A single tryptophan stands out among the strand residues of this binding site, with a glutamine-rich helix and several loops completing the surface. The target is a DUF1795 domain-containing protein from Alphaproteobacteria, and its partner is a 63-residue minibinder with three helices. All structures here are predictions, and every effect on binding is computed from them rather than measured.

Target sequence: MIQGMQMDCPPGWQDRSMLILSAAQPGGSGVTPNMVVTQDRLPPDLPEPPEERMAALLDRQVAQMRGQLANFAEVSRRILAGSRRPTAELRVDWSSPQALLTQWVTFVDAGEGRLLVATGTAGRADFAAAEPVFREMLRSFRLG

Starting binder: MTADEREAKRLYEEFIDAMKNGSSDEEIDEAFERLYSFELRAGLFSSELNFAIRIYYGIRIDR

Here is the predicted structure of the unmutated complex.
């Protein structure tokens, strides 16, 4: 449970918090569906216009994943026009040594060089069942 | 590149290799722990560590 938890980050400290939520049980593939939100730095050398920035970010993310993950395939990508903050989505398939996975990755440019990355993961065969749950989690996520 | 940054990159590459090469759960856990512990002690918090967290927790959240 994450409600009711808040903590101030004092001056001279850095907020490196992350959010981790998981289903109570593994899916049929043995992978427990989960959502992880992390904080990262936006690369400083991306294009200035927001849509171009997010498109270039996705290109870099895909290139990294393709080079570093087994059996990687990009399933889809989307730039979310009309969002308060520049936002992009990526859906990918890849394999760990033990499982076939699908990840739904949402990137939010949070301003001031900050990047929020929400990563929903499920077994590939389980993803259709997990997707509505991830969608509701993302709708409930406050994006300032 | 500082010496700490060079070591973190080496540990990151070891973690990625473990993920790609069919290593056991225990070997993957150990590679992640070495990377995470080193970066925490060194105060690095690199984008490589961020990516490693995203993929590691995706497969190991409660295993």
């Amino acid at each position: 449970m994450i409600q009711g938890m808040q903590m101030d980050c004092p001056p001279g400290w850095q907020d490196r918090s992350m959010l981790i939520l998981s289903a109570a049980q593994p899916g049929g593939s043995g992978v427990t569906p989960n959502m992880v939100v992390t904080q990262d730095r936006l690369p400083p050398d991306l294009p200035e216009p927001p849509e171009e920035r997010m498109a270039a970010l996705l290109d870099r993310q895909v290139a990294q994943m393709r080079g570093q993950l087994a059996n990687f395939a990009e399933v889809s990508r989307r730039i979310l026009a009309g969002s308060r903050r520049p936002t992009a989505e990526l859906r990918v398939d890849w394999s760990s040594p033990q499982a076939l996975l699908t990840q739904w990755v949402t990137f939010v440019d949070a301003g001031e060089g900050r990047l929020l990355v929400a990563t929903g993961t499920a077994g590939r065969a389980d993803f259709a069942a997990a997707e509505p749950v991830f969608r509701e989690m993302l709708r409930s996520f406050r994006l300032g | 590149m500082t010496a700490d940054e060079r070591e973190a990159k080496r540990l990151y590459e070891e973690f990625i290799d473990a993920m790609k090469n069919g290593s056991s759960d225990e070997e993957i856990d150990e590679a992640f722990e070495r990377l995470y512990s080193f970066e925490l002690r060194a105060g690095l918090f690199s984008s490589e560590l961020n990516f490693a967290i995203r993929i590691y927790y995706g497969i190991r959240i409660d295993r």

Each mutant carries one swap in the binder and is compared with the current lead, the best design so far, which at first is the starting binder.

## Mutant 1: D25E

Problem: What happens when D25E lengthens an acidic side chain in the binder's second helix?

Solution: Predicted binding is about the same. Asp25 touches and hydrogen-bonds to target Gln98, while glutamate keeps only the touch. That bond appears dispensable here, and the current lead stays.

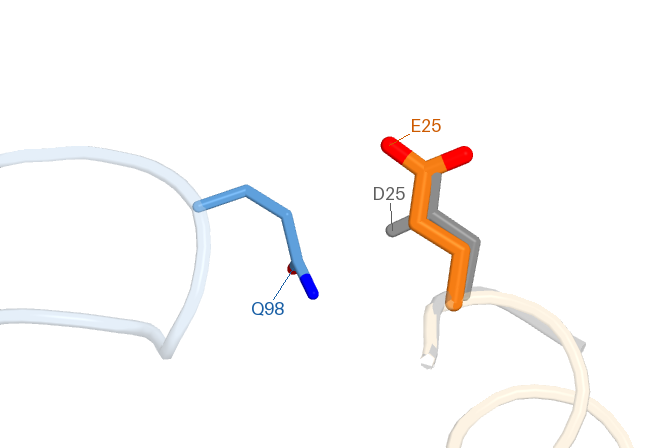
D25E beside target Gln98, with the old side chain in gray, the new one in orange and target residues in blue. Dashes in these pictures mark polar contacts in a single prediction; the text goes by what most predictions agree on, which may be fewer bonds.

## Mutant 2: Y57L

Problem: How does the binder fare when Y57L replaces an aromatic ring in its third helix?

Solution: The mutant is a comparable predicted binder and is not kept. Leucine preserves the tyrosine's contact with target Ile20 and also reaches Val36. These nonpolar strand residues seem content with either hydrophobic partner.

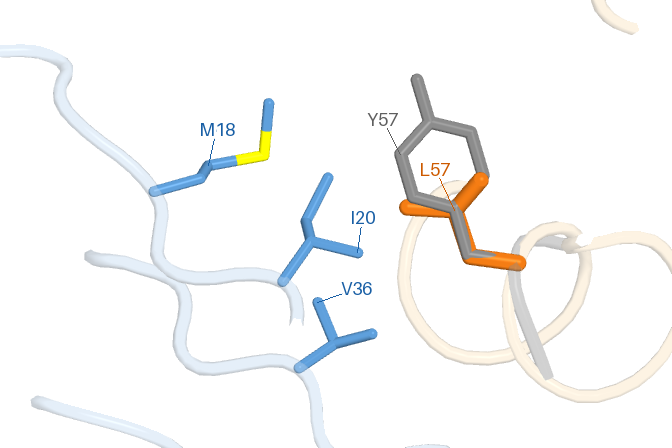
Y57L with target Met18, Ile20 and Val36.

## Mutant 3: S47R

Problem: S47R puts a long, positive side chain early in the binder's third helix. What follows?

Solution: The swap is predicted to diminish binding and is dropped. Ser47 hydrogen-bonds to target Asp40. Arginine could in principle pair with that acid, but it lies against target Pro43 instead, so the likely cost is a polar bond left unreplaced.

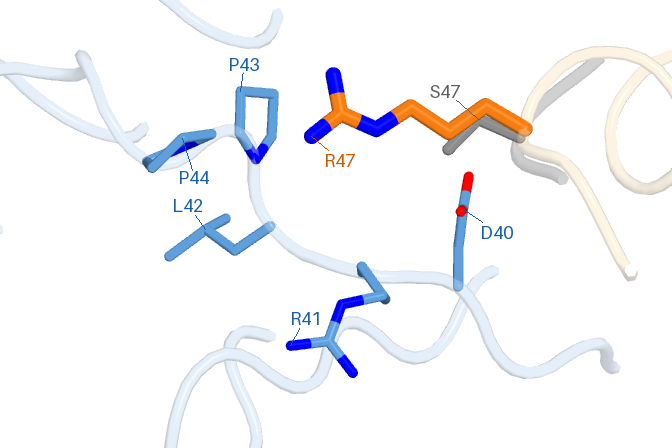
S47R with target Asp40, Arg41 and Pro43.

## Mutant 4: A18S

Problem: Does adding a hydroxyl to the binder's first helix through A18S matter?

Solution: Predicted binding hardly moves, so Ala18 stays. Alanine and serine both only graze target Pro97, probably too peripheral a contact to count for much.

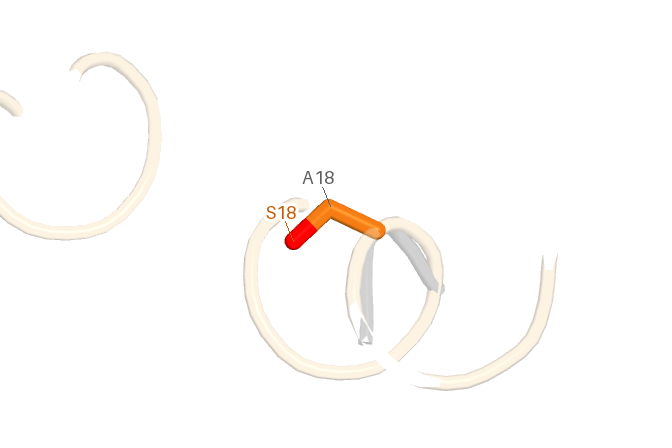
A18S, with no target residue near enough to be drawn.

## Mutant 5: G58P

Problem: G58P exchanges flexible glycine for rigid proline in the binder's third helix. What is the effect?

Solution: This mutant is a better predicted binder and becomes the current lead. Proline keeps glycine's backbone hydrogen bond to target Asn34 and adds contact with target Val36 and Thr121. Although proline often disrupts helices, its compact ring seems to fill space that glycine leaves empty against the strands. The gain comes despite some lost binder contacts with target Gln98 and Leu101.

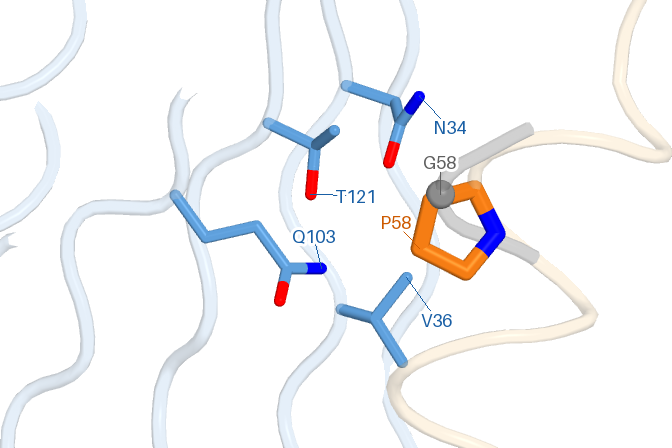
G58P with target Asn34, Val36 and Thr121.

## Mutant 6: I55A

Problem: What comes of shortening a side chain in the binder's third helix with I55A?

Solution: A poorer predicted binder results, and Ile55 is retained. Isoleucine rests against target Leu69 and Trp94, whereas alanine reaches only the tryptophan. Nearby hydrogen bonds also rearrange, but the simplest reading is that this hydrophobic patch needs more bulk than a methyl group supplies.

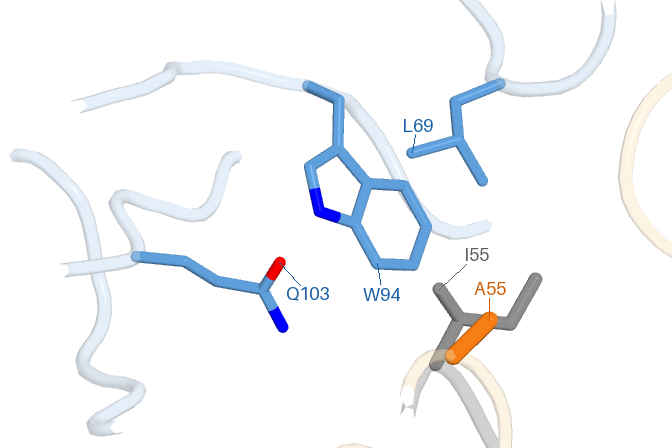
I55A with target Leu69, Trp94 and Gln103.

## Mutant 7: P58M

Problem: How does the long, flexible side chain of P58M compare with the binder's proline?

Solution: It is predicted to diminish binding sharply, so proline stays. Methionine meets target Ser96 and Leu101, giving up the contacts with Val36 and Thr121 and the backbone bond to Asn34. It is probably too long for the space proline occupies.

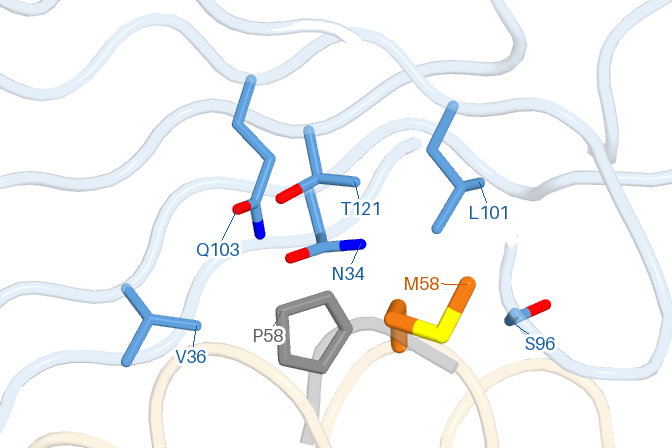
P58M with target Asn34, Val36, Ser96, Leu101 and Thr121.

## Mutant 8: P58L

Problem: What does branched leucine do at the same binder position, in P58L?

Solution: The mutant is a far poorer predicted binder and is discarded. Leucine holds on to target Thr121 and reaches Leu101, but loses Val36 and the Asn34 bond. Its bulk may keep the binder's backbone from settling close to the strands.

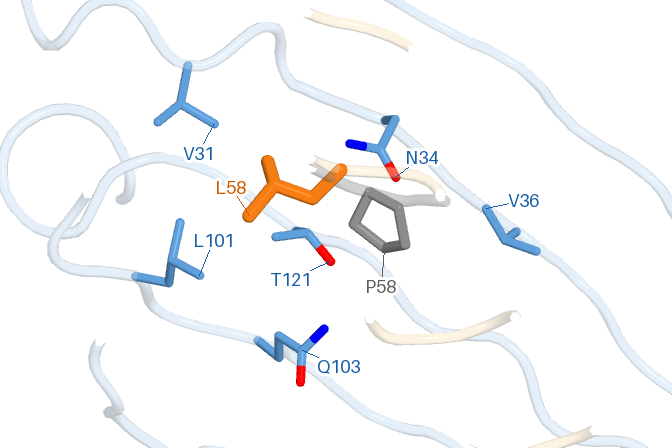
P58L with target Asn34, Val36, Leu101 and Thr121.

## Mutant 9: I16K

Problem: I16K brings a positive charge into the binder's first helix. How does the design respond?

Solution: Predicted binding diminishes, leaving the current lead in place. Isoleucine and lysine both lie against target Gln68, and lysine gains no charged partner. Binder Tyr12 loses its hydrogen bond to target Gln64, but other contacts form, so the cause is unclear.

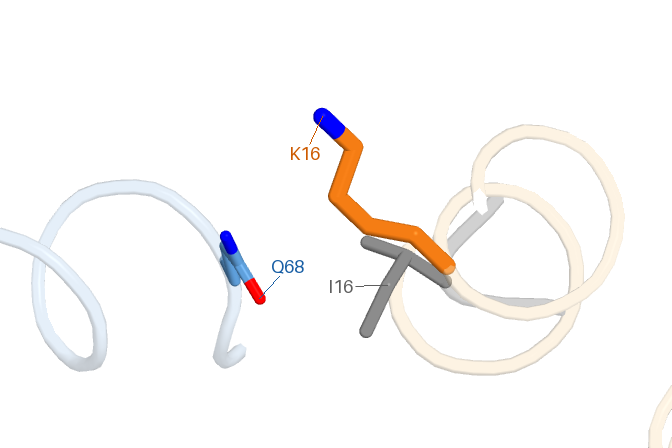
I16K beside target Gln68.

## Mutant 10: P58F

Problem: What happens when P58F trades the binder's proline ring for an aromatic one?

Solution: The swap makes a much poorer predicted binder and is set aside. Phenylalanine touches target Asn34 and Thr121, but the backbone bond to Asn34 and the Val36 contact disappear. As with methionine and leucine, binder size at this spot is the likely obstacle.

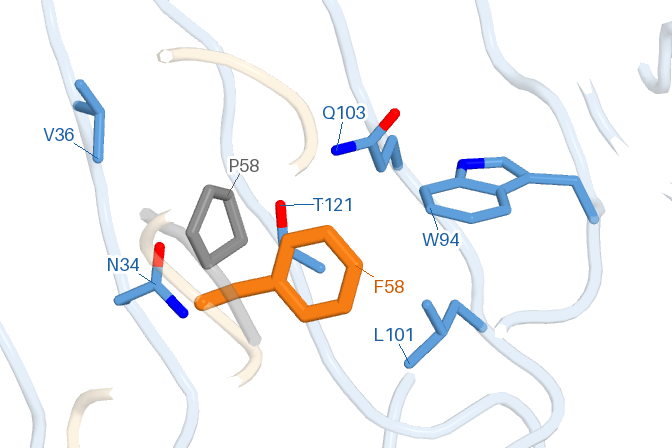
P58F with target Asn34, Val36 and Thr121.

## Mutant 11: F51L

Problem: What is the effect of F51L, a smaller hydrophobic residue in the binder's third helix?

Solution: Predicted binding is essentially unchanged, and Phe51 remains. Phenylalanine covers target Gln64, Met65 and Leu69, and leucine keeps all but Leu69. Binder Tyr12 again loses its bond to target Gln64, which suggests that this loss alone does not explain I16K.

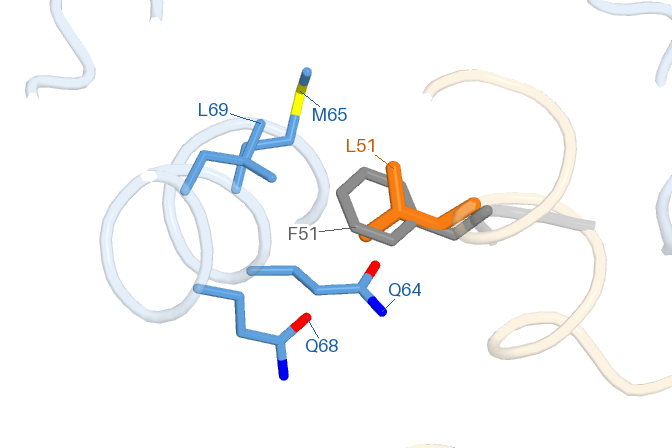
F51L with target Gln64, Met65 and Leu69.

## Mutant 12: F51M

Problem: How does flexible methionine serve at that binder position, in F51M?

Solution: It gives a similar predicted binder, so the current lead stands. Like leucine, methionine contacts target Gln64 and Met65 but misses Leu69. A sizeable nonpolar side chain appears sufficient against the target's helix, aromatic or not.

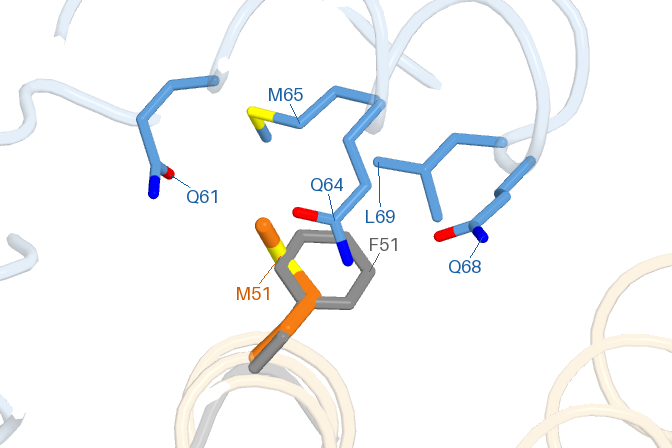
F51M with target Gln64, Met65 and Leu69.

## Mutant 13: P58A

Problem: P58A leaves only a methyl group in place of the binder's proline. What results?

Solution: The mutant is a poorer predicted binder and is not kept, though the drop is milder than with the bulky residues. Alanine preserves the backbone bond to target Asn34 and the Thr121 contact, but falls short of Val36. It seems to fit the space without filling it.

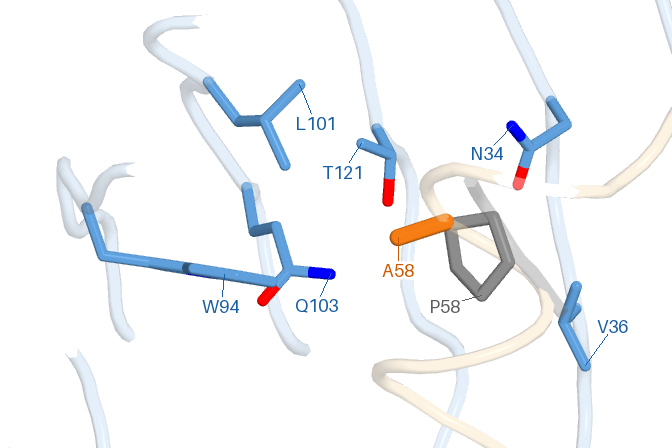
P58A with target Asn34, Val36 and Thr121.

## Mutant 14: F45D

Problem: What follows when F45D places an acid in the loop before the binder's third helix?

Solution: The swap is predicted to boost binding and joins G58P in the current lead. Phenylalanine simply rests against target Arg16. Aspartate keeps that contact and adds a salt bridge and a backbone hydrogen bond to target Arg41, so a negative charge plausibly suits this basic patch. Binder Leu40 and Leu44 also engage target Arg16, while binder Asn50 moves a hydrogen bond from target Thr38 to Asp40.

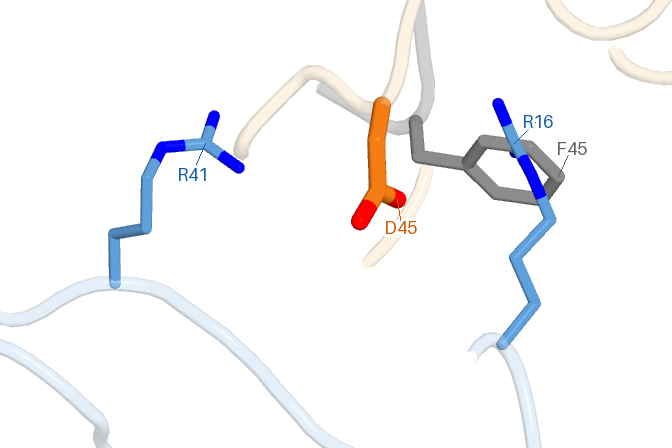
F45D with target Arg16 and Arg41.

## Mutant 15: L40V

Problem: Does trimming a side chain in the binder's second helix through L40V make a difference?

Solution: Predicted binding stays level, and Leu40 is retained. Both residues touch target Arg16, so the shorter one apparently supplies enough nonpolar surface.

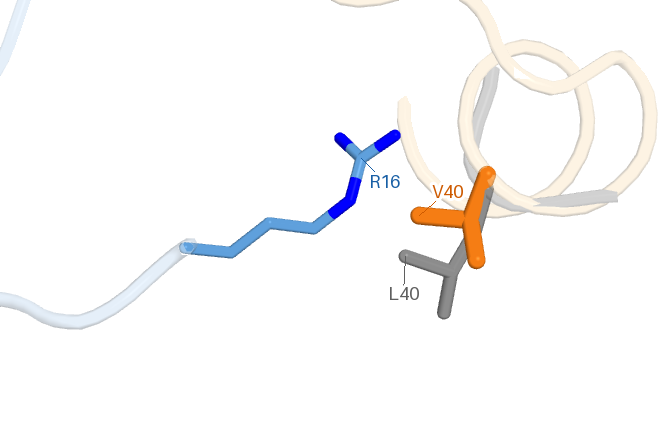
L40V beside target Arg16.

## Mutant 16: D62S

Problem: D62S puts a small, neutral residue near the end of the binder's third helix. How does it fare?

Solution: A better predicted binder emerges, and D62S is carried into the current lead. Aspartate touches target Val31 and Thr32, and its side chain hydrogen-bonds to Thr32. With serine, the binder's own backbone bonds to both the backbone and the side chain of that threonine. A smaller residue may let the helix end sit more snugly against this target loop, even though a few contacts elsewhere are lost.

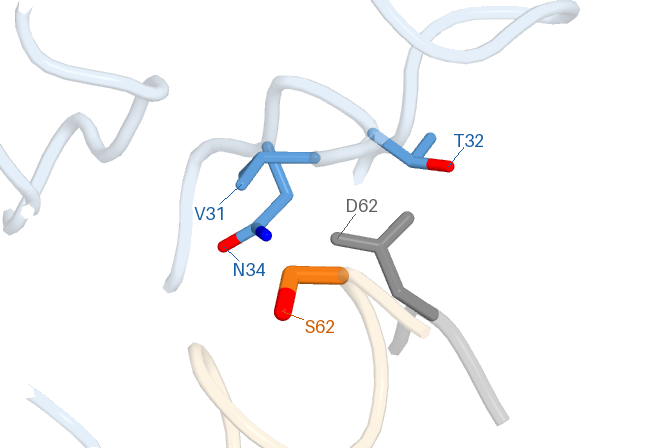
D62S with target Val31, Thr32 and Asn34, the old binder overlaid on the new pose.

## Mutant 17: D45A

Problem: What happens when D45A removes the charge from the binder's loop?

Solution: This is predicted to diminish binding, so Asp45 stays. In the current lead, aspartate forms salt bridges with target Arg16 and Arg41, and its backbone bonds to Arg41. Alanine only brushes Arg16. The result suggests that F45D helps by supplying an acid, beyond merely removing a bulky ring.

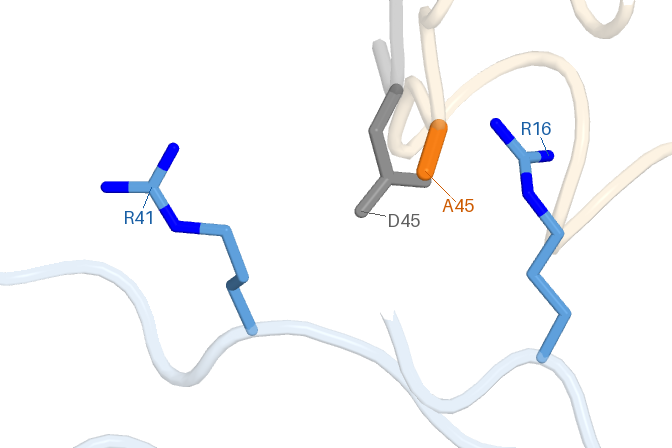
D45A with target Arg16 and Arg41.

## Mutant 18: S62N

Problem: How does an amide compare with the binder's serine, in S62N?

Solution: The mutant is a poorer predicted binder, and Ser62 is kept. Asparagine restores the aspartate pattern, touching target Val31 and Thr32 and bonding through its side chain, while the bonds from the binder's backbone vanish. Since asparagine is neutral, serine's advantage probably lies in its size more than its lack of charge.

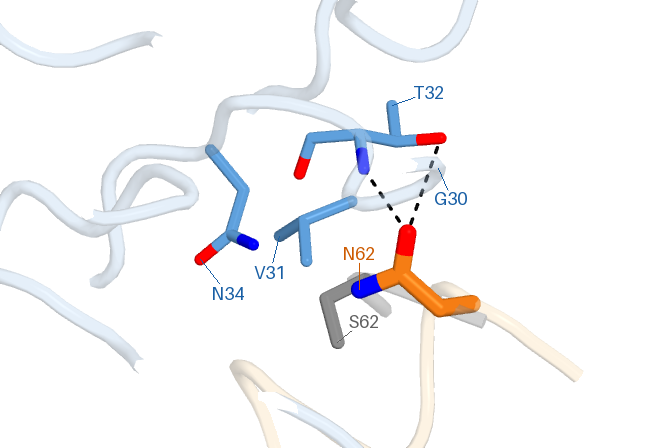
S62N with target Val31 and Thr32.

## Mutant 19: P58V

Problem: P58V replaces the binder's proline with a residue of similar size. What is the outcome?

Solution: Valine is predicted to diminish binding greatly, and proline remains. Only the contact with target Thr121 survives, without Val36 or the backbone bond to Asn34. Shape therefore seems to matter alongside size, as valine branches right next to the backbone. Every residue tried here that loses the Asn34 bond fares far worse than proline.

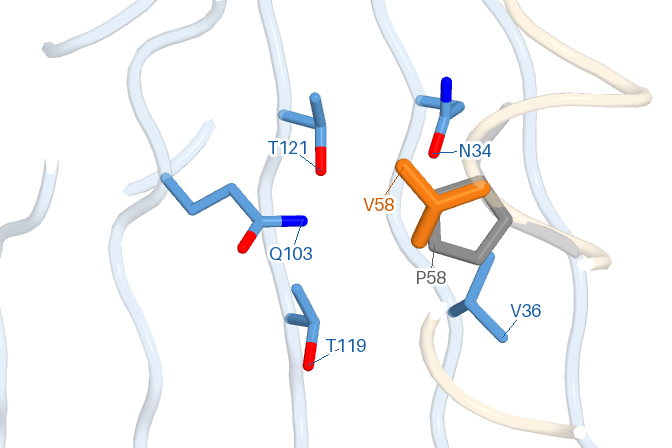
P58V with target Asn34, Val36 and Thr121.

## The resulting design

The best design combines G58P, F45D and D62S. It is a far better predicted binder than the starting one, and its interface is modelled with confidence.

Final binder: MTADEREAKRLYEEFIDAMKNGSSDEEIDEAFERLYSFELRAGLDSSELNFAIRIYYPIRISR

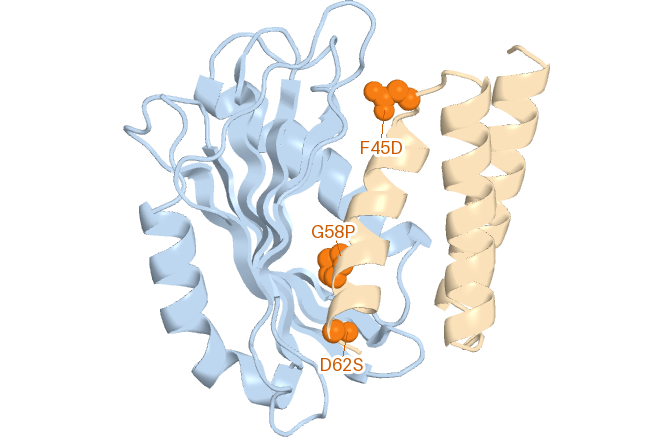
The whole final complex, with the target in pale blue, the binder in pale orange and the side chains that differ from the start as orange spheres.

## What this target wants

The predictions favor a binder whose third helix lies close against the target's strands. Binder position 58 is the most selective of those tested, with proline meeting target Val36 and Thr121 while its backbone bonds to Asn34. Glycine and alanine appear too small, and valine, leucine, methionine and phenylalanine are best avoided.

The hydrophobic patch at target Leu69 and Trp94 favors isoleucine over alanine at binder position 55. Binder positions 51 and 57 are more forgiving, accepting aromatic or aliphatic side chains.

Around this core, the predictions favor aspartate at binder position 45, facing target Arg16 and Arg41. They prefer serine to aspartate or asparagine at binder position 62, where the backbone can bond to target Thr32. Binder Ser47 and Ile16 are better left in place than swapped for arginine and lysine, respectively, while the conservative swaps tried at binder positions 18, 25 and 40 make little predicted difference.